# Editing a minibinder against a Peptococcus acetyltransferase

The target, a Peptococcus acetyltransferase (GNAT) domain-containing protein: MSDTIRRLLFHSKPDRPEILYEDLATDDLQLVLTRYSYGSAYVARLPCWFFSIYNQDRDLMGMCDLRWGWAEEIAYAGHIGYRIFPSYRGHGYAQAAARLLLGFAYRLKMETVLITCDPDNAPSRRTLENLKGRFDGIAEVPRGTPAWRSGDREKCQFWYKTANYKLD

The starting binder, 63 residues long: RRRRMREADRAMEKLAKEVARLVRRRRRSGSSSSSSLEEAEESLLRALFALYVLFLLAFGSSQ

Computed backbone of the complex, before any changes:
């Protein structure tokens, strides 16, 4: 599917204003929209933007996503997810990508955003702390969910006011 | 769980490297609206997206 078709579908979504997503970049990386879900069976049936993360040499370093709205699952899954591939870890790329998504969330009129991580995931906790999130405690993952069946039990919750992360 | 996460990470990174290789080849060959390289790139991106979604469902986000 071409980028033009993705833009047209994005602009035609009935419940959203036109939202610029093509300038989500820093000196080191750029987020490129890969998919937009209108609320399919993916994450909590919420609208979700999925991005690929590229560096200046156009290497694909990871993926990230933003879920719009609220559902019970957000309490432990969070609004923002990211995964930097192993060869690119240790350079602050997750922090940079999440920072851009917080600014994008502001454009989507999301006043606050929740990001979660496993309590024993020190790199992810540092990322969320370096982004200056407000720690709000630990949520339990409900029994019987796919996350629980895969071994997840608890998630640290960090809240962000998106007005603090506006993009230029 | 840890081993499966590492295997999923490796699989996703392998696909990501192939996508990058195809993107560089397509740019060197110039713009082409219907090239086989563009179709291959989109196919690999769809596979990578599917793996990412499966990873999210199995291991959660924000990892």
């Amino acid at each position: 599917m071409s980028d033009t078709i993705r833009r047209l579908l994005f602009h035609s979504k009935p419940d959203r204003p036109e939202i610029l997503y093509e300038d989500l970049a820093t000196d080191d990386l750029q987020l490129v929209l890969t998919r937009y879900s209108y609320g399919s069976a993916y994450v909590a049936r919420l609208p979700c933007w999925f991005f690929s993360i590229y560096n200046q040499d156009r290497d694909l370093m990871g993926m990230c996503d933003l879920r719009w709205g609220w559902a019970e699952e957000i309490a432990y899954a969070g609004h923002i997810g990211y995964r930097i591939f192993p060869s690119y870890r240790g350079h602050g790329y997750a922090q940079a990508a999440a920072r851009l998504l917080l600014g994008f969330a502001y454009r989507l009129k999301m006043e606050t955003v929740l990001i979660t991580c496993d309590p024993d995931n020190a790199p992810s906790r540092r990322t969320l702390e370096n982004l200056k999130g407000r720690f709000d405690g630990i949520a339990e993952v409900p029994r019987g969910t796919p996350a629980w069946r895969s071994g997840d039990r608890e998630k640290c919750q960090f809240w962000y006011k998106t007005a603090n992360y506006k993009l230029d | 769980r840890r081993r499966r996460m590492r295997e999923a990470d490796r699989a996703m990174e392998k696909l990501a490297k192939e996508v990058a290789r195809l993107v560089r080849r397509r740019r060197r060959s110039g713009s082409s609206s219907s090239s086989s390289l563009e179709e291959a790139e989109e196919s690999l991106l769809r596979a990578l997206f599917a793996l990412y979604v499966l990873f999210l469902l199995a291991f959660g986000s924000s990892q």

The binder's two helices lie across a site where the target's nonpolar F50, L60, M63 and F85 sit among charged residues, including R58, D59, D65 and R83. All structures and binding effects here are computed, not measured. Each trial edits the baseline, the best design so far.

## Trial 1: F49D, Y52R and L57V

In the binder's second helix, F49 rests against target R35 and F50, and L57 grazes target P146 and A147. Binder Y52 contacts target F50, M63 and R83 and hydrogen-bonds to D65. Does this variant hold on as well as before?

Prediction: No, far less well.

The binder shifts. D49 only brushes target T34, R52 keeps just M63, and V57 meets V43. Replacing aromatic rings with charges probably suits this largely nonpolar patch poorly, though no edit is isolated.

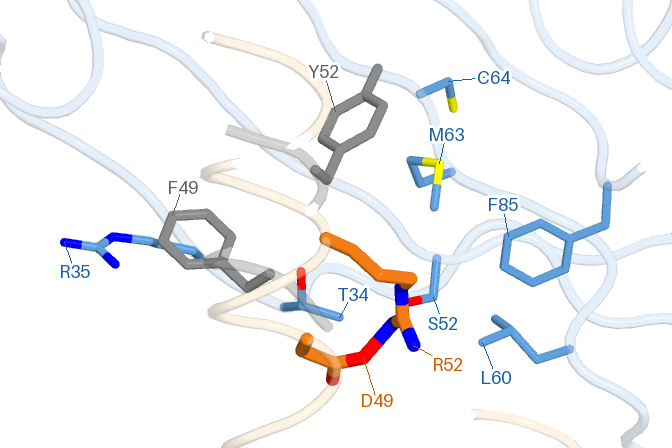
Y52R and F49D near target T34, R35 and M63, with old side chains gray, new ones orange and target residues blue. The close-ups each come from a single predicted structure, whose polar contacts are dashed; the text follows the consensus of the predictions, so the two can differ.

## Trial 2: R24Y

R24, in the binder's first helix, forms a salt bridge with target D59. What is the binding consequence of R24Y?

Prediction: Reduced binding.

Y24 finds no lasting contact. Uncharged tyrosine cannot replace the salt bridge, which likely explains the loss.

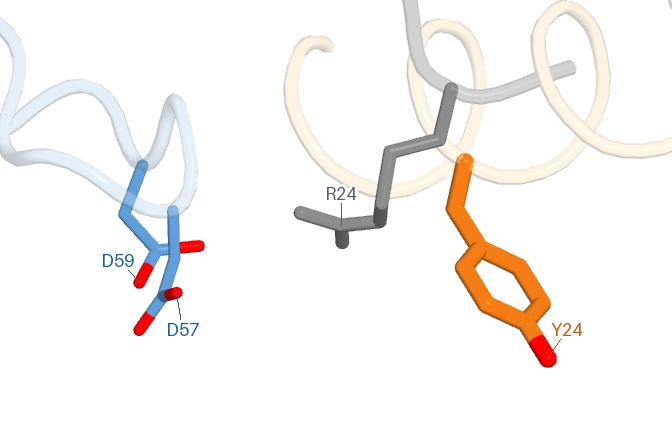
R24Y with target D57 and D59.

## Trial 3: A16I

Binder A16, in the first helix, nestles against target L60 and F85. What does A16I do to affinity?

Prediction: Lowers it sharply.

The binder can no longer be placed reliably on the target. The space probably fits a methyl group but not a larger, branched side chain.

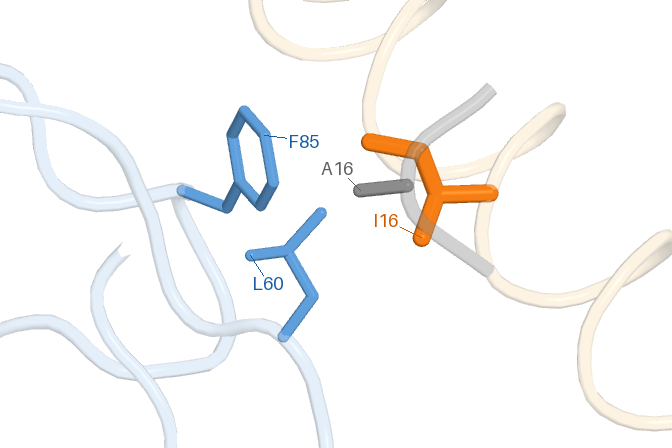
A16I with target L60 and F85.

## Trial 4: F55Y

Binder F55, in the second helix, leans on target R83. Is F55Y a gain-of-binding variant?

Prediction: No, it loses binding.

Y55 keeps that contact and adds a hydrogen bond to R83, so the contacts do not explain the loss.

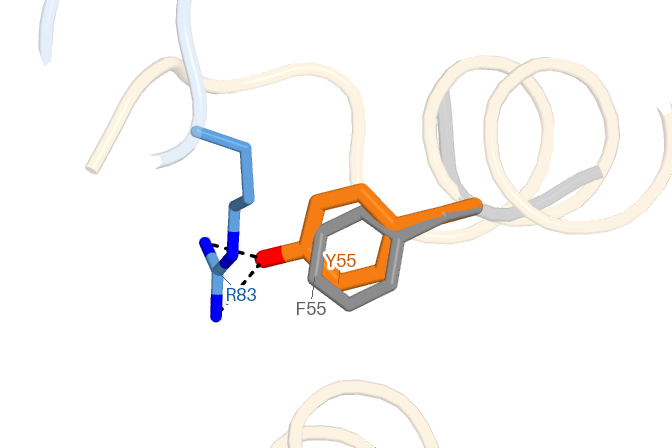
F55Y with target R83.

## Trial 5: F49M

Binder F49 lies against target R35 and F50. Does F49M retain less affinity than the baseline?

Prediction: No, it retains about the same.

M49 keeps both partners and reaches target T34 and M63. A flexible nonpolar chain apparently serves as well as a ring. The baseline keeps F49.

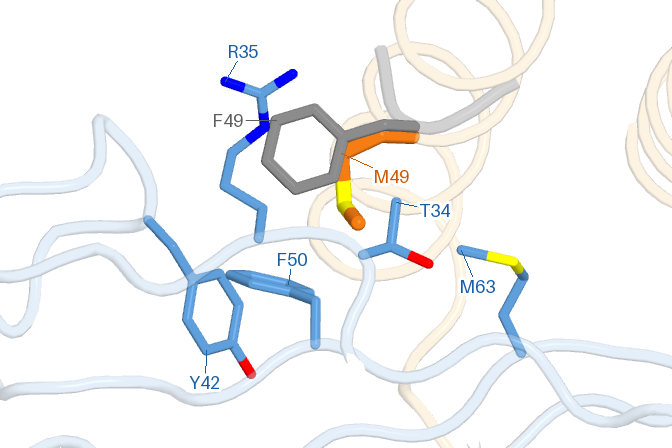
F49M with target T34, R35, F50 and M63.

## Trial 6: R27S

Binder R27, in the first helix, sits near target R58, another positive charge. Does R27S hold on as well as before?

Prediction: Yes, about as well.

S27 scarcely reaches R58. Removing the like charge seems insufficient by itself, and the baseline stands.

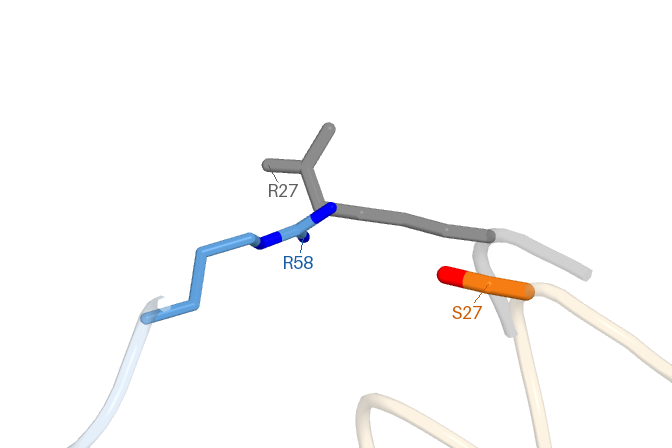
R27S with target R58.

## Trial 7: R1I, L48Q and A58I

Binder R1 bonds to target S150, touches G151 and pairs with D152. In the second helix, L48 contacts target L60, M63 and F85, while the backbone of A58 bonds to target S150. How does binding respond?

Prediction: It is reduced.

I1 loses its hold, while I58 keeps the backbone bond. Q48 retains its neighbours and bonds to the backbone of target G62. The lost salt bridge or a polar amide among nonpolar residues could be responsible.

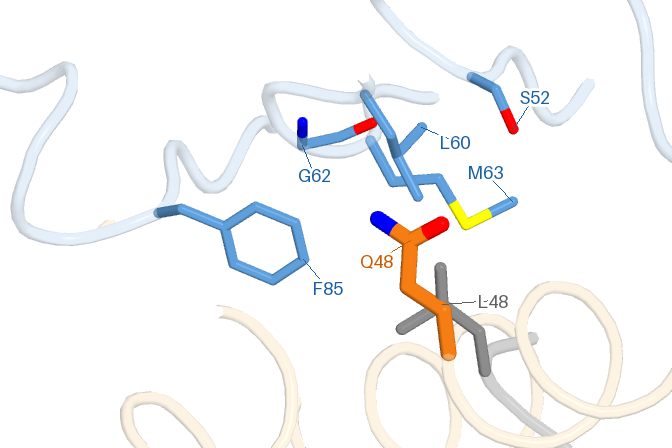
L48Q with target L60, G62, M63 and F85.

## Trial 8: F55W

The ring of binder F55 rests against target R83. What does tryptophan here do to affinity?

Prediction: Lowers it.

W55 still touches R83, and binder Q63 gains a hydrogen bond to target N121. The contacts again leave the loss unexplained; perhaps rings larger than phenylalanine fit less comfortably.

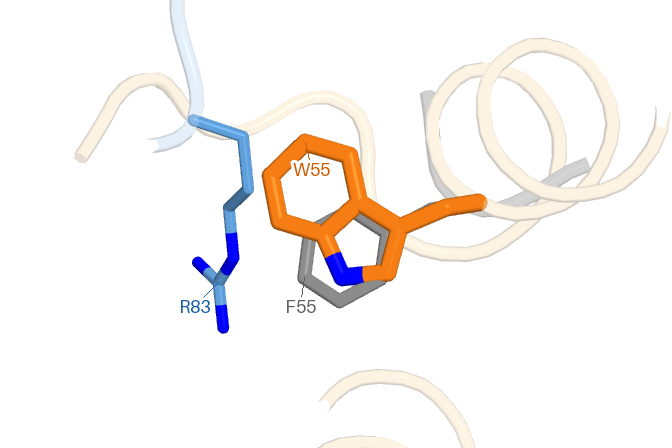
F55W with target R83.

## Trial 9: A16N, F49D and A58Q

Binder A16 touches target L60 and F85, F49 touches target R35 and F50, and A58 bonds through its backbone to target S150. Should this count as a gain-of-binding variant?

Prediction: No, it loses binding heavily.

No dependable arrangement of the complex emerges. Crowding at binder position 16 and charge at 49 would both agree with earlier trials, but their effects cannot be separated.

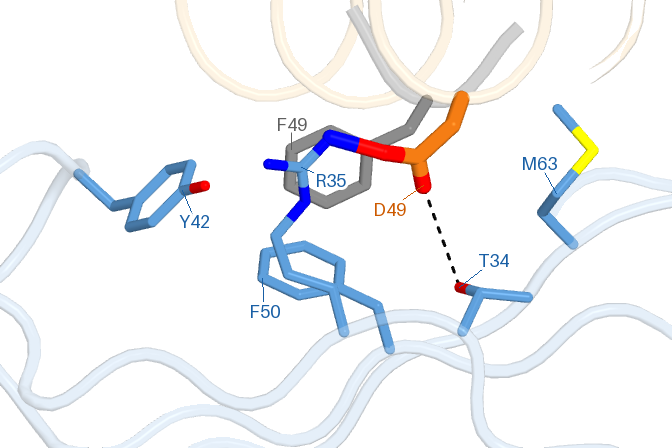
F49D with target R35, F50 and M63.

## Trial 10: A20S

Binder A20, in the first helix, lightly touches target R58 and D59. Does A20S retain less affinity than the baseline?

Prediction: No, it holds more.

S20 hydrogen-bonds to the backbone of target L60, and binder V23 now meets target R58. Serine likely supplies a polar partner with little added bulk. A20S joins the baseline.

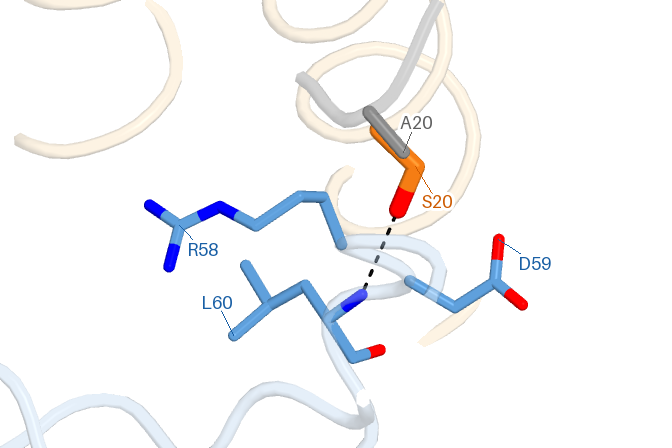
A20S with target R58, D59 and L60.

## Trial 11: R2Q, E13G and L48I

In the binder's first helix, R2 grazes target D120, while E13 lies along target F85, P86 and S87, hydrogen-bonding to S87. Binder L48 contacts target L60, M63 and F85. Does the variant hold on as well as before?

Prediction: No, much less well.

Q2 has no stable partner, G13 only skims target F85, and I48 keeps only M63. The thinner interface probably contributes, and glycine may also loosen the helix.

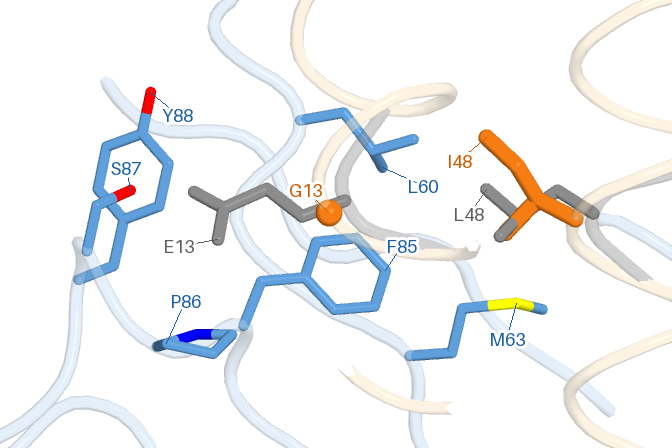
E13G and L48I with target L60, M63, F85, P86 and S87.

## Trial 12: R2E, D9E and M12Q

Binder R2 brushes target D120. Further along that helix, D9 forms salt bridges with target R83 and R89 and touches P86, while M12 covers target F85. What is the consequence for binding?

Prediction: Greatly reduced binding.

E2 makes no steady contact, E9 keeps only target R89, and Q12 trades F85 for a hydrogen bond to R83. Aspartate's shorter reach and methionine's nonpolar surface may both matter.

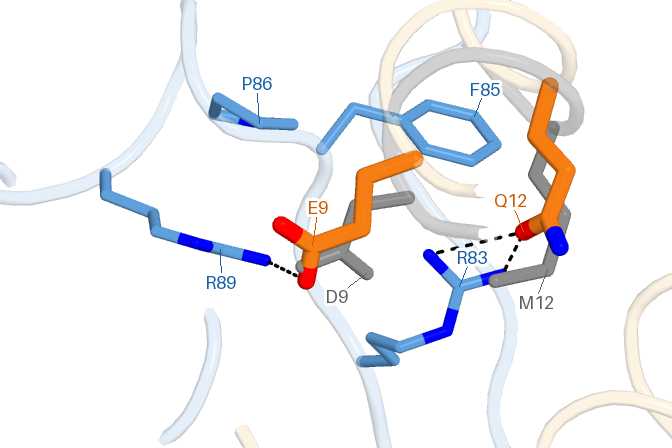
D9E and M12Q with target R83, F85, P86 and R89.

## Trial 13: R27E

Binder R27 now touches the similarly charged target R58. What does R27E do to affinity?

Prediction: Raises it.

E27 forms a salt bridge with R58, and binder R24 gains a bond to the backbone of target D57. Since serine made little difference earlier, the benefit probably comes from adding attraction. R27E is carried forward.

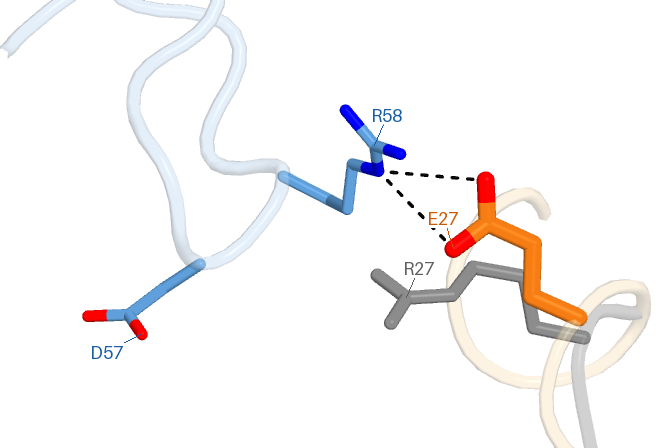
R27E with target D57 and R58.

## Trial 14: F49L, L56V and Q63S

Binder F49 contacts target R35 and F50, and L56, in the same helix, skims target F50, D65 and R67. The binder's last residue, Q63, makes a backbone bond with target I84. Is this a gain-of-binding variant?

Prediction: Yes, it gains binding.

L49 adds target M63, and V56 settles against target Y42. Binder S63 bonds to the backbone of target Y82 and to R83, while binder S61 gains bonds to target R67 and A77. Smaller side chains may let the helix and tail seat better, though no single edit can be credited. All three enter the baseline.

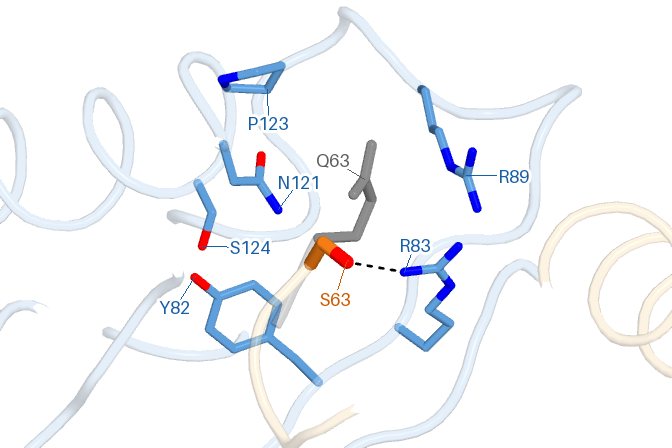
Q63S with target Y82 and R83.

## Trial 15: E13H, L48I and S61T

Binder E13 lies along target F85 to S87, and L48 contacts target L60, M63 and F85. In the binder's tail, S61 hydrogen-bonds to target R67, A77 and Y82. Does this variant retain less affinity?

Prediction: Yes, it retains less.

H13 keeps most contacts but loses the bond to the backbone of target S87. I48 again touches only target M63, and T61 loses serine's bonds. Branching close to the backbone may fit poorly at binder positions 48 and 61.

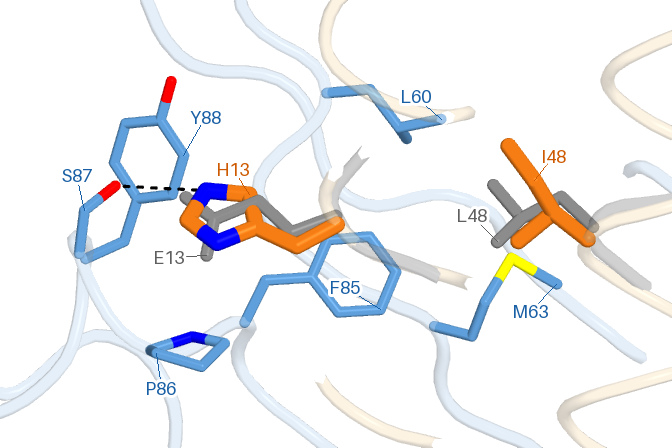
E13H and L48I with target L60, M63, F85 and S87.

## Trial 16: A58L

Binder A58 hydrogen-bonds through its backbone to target S150. Does A58L hold on as well as before?

Prediction: Yes, about as well.

L58 keeps the bond, which likely depends little on the side chain. The baseline keeps A58.

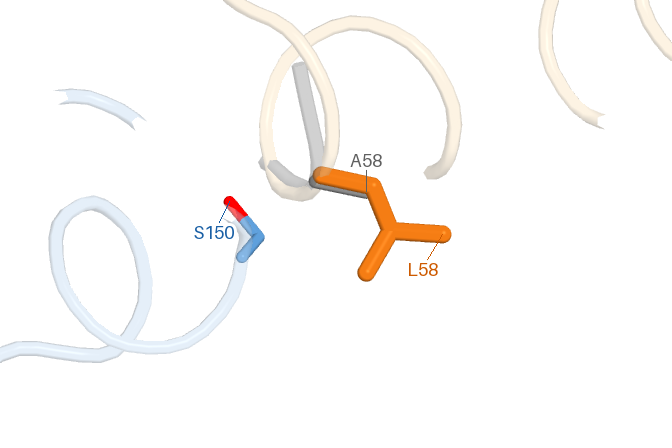
A58L with target S150.

## The resulting design

The best design carries A20S, R27E, F49L, L56V and Q63S, and is predicted to bind far better than the start.

Its sequence: RRRRMREADRAMEKLAKEVSRLVRRRERSGSSSSSSLEEAEESLLRALLALYVLFVLAFGSSS

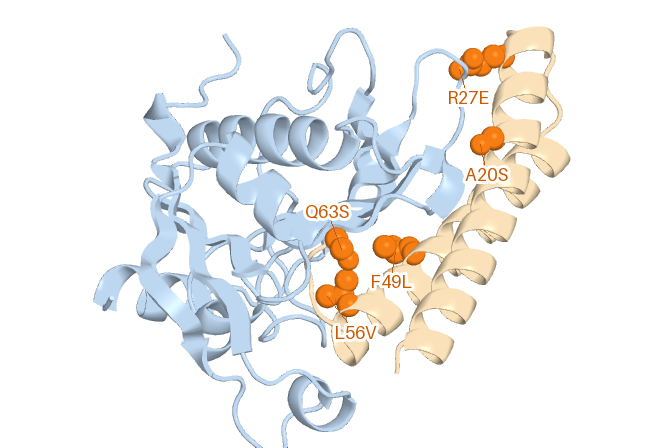
The final complex, with the target pale blue, the binder pale orange and side chains changed from the start as orange spheres.

## What this target wants

The predictions favor a close-fitting nonpolar core over target Y42, F50, L60, M63 and F85. In the binder, this means a small alanine at 16, methionine at 12, leucine at 48, and leucine, methionine or phenylalanine at 49. Binder Y52 reaches target D65, and phenylalanine suits position 55.

Around the core, they favor complementary charges: binder R1 with target D152, D9 with R83 and R89, R24 with D59, and E27 with R58. Binder E13 and the serines at 20, 61 and 63 supply hydrogen bonds, many to the target's backbone. Support for binder positions 1, 9, 12, 13, 48, 52, 61 and 63 comes from contacts and combined edits, so it is less certain.

The predictions argue against bulk at binder position 16, larger rings at 55, losing the positive charge at 24 and, more tentatively, charges in the core or isoleucine at 48.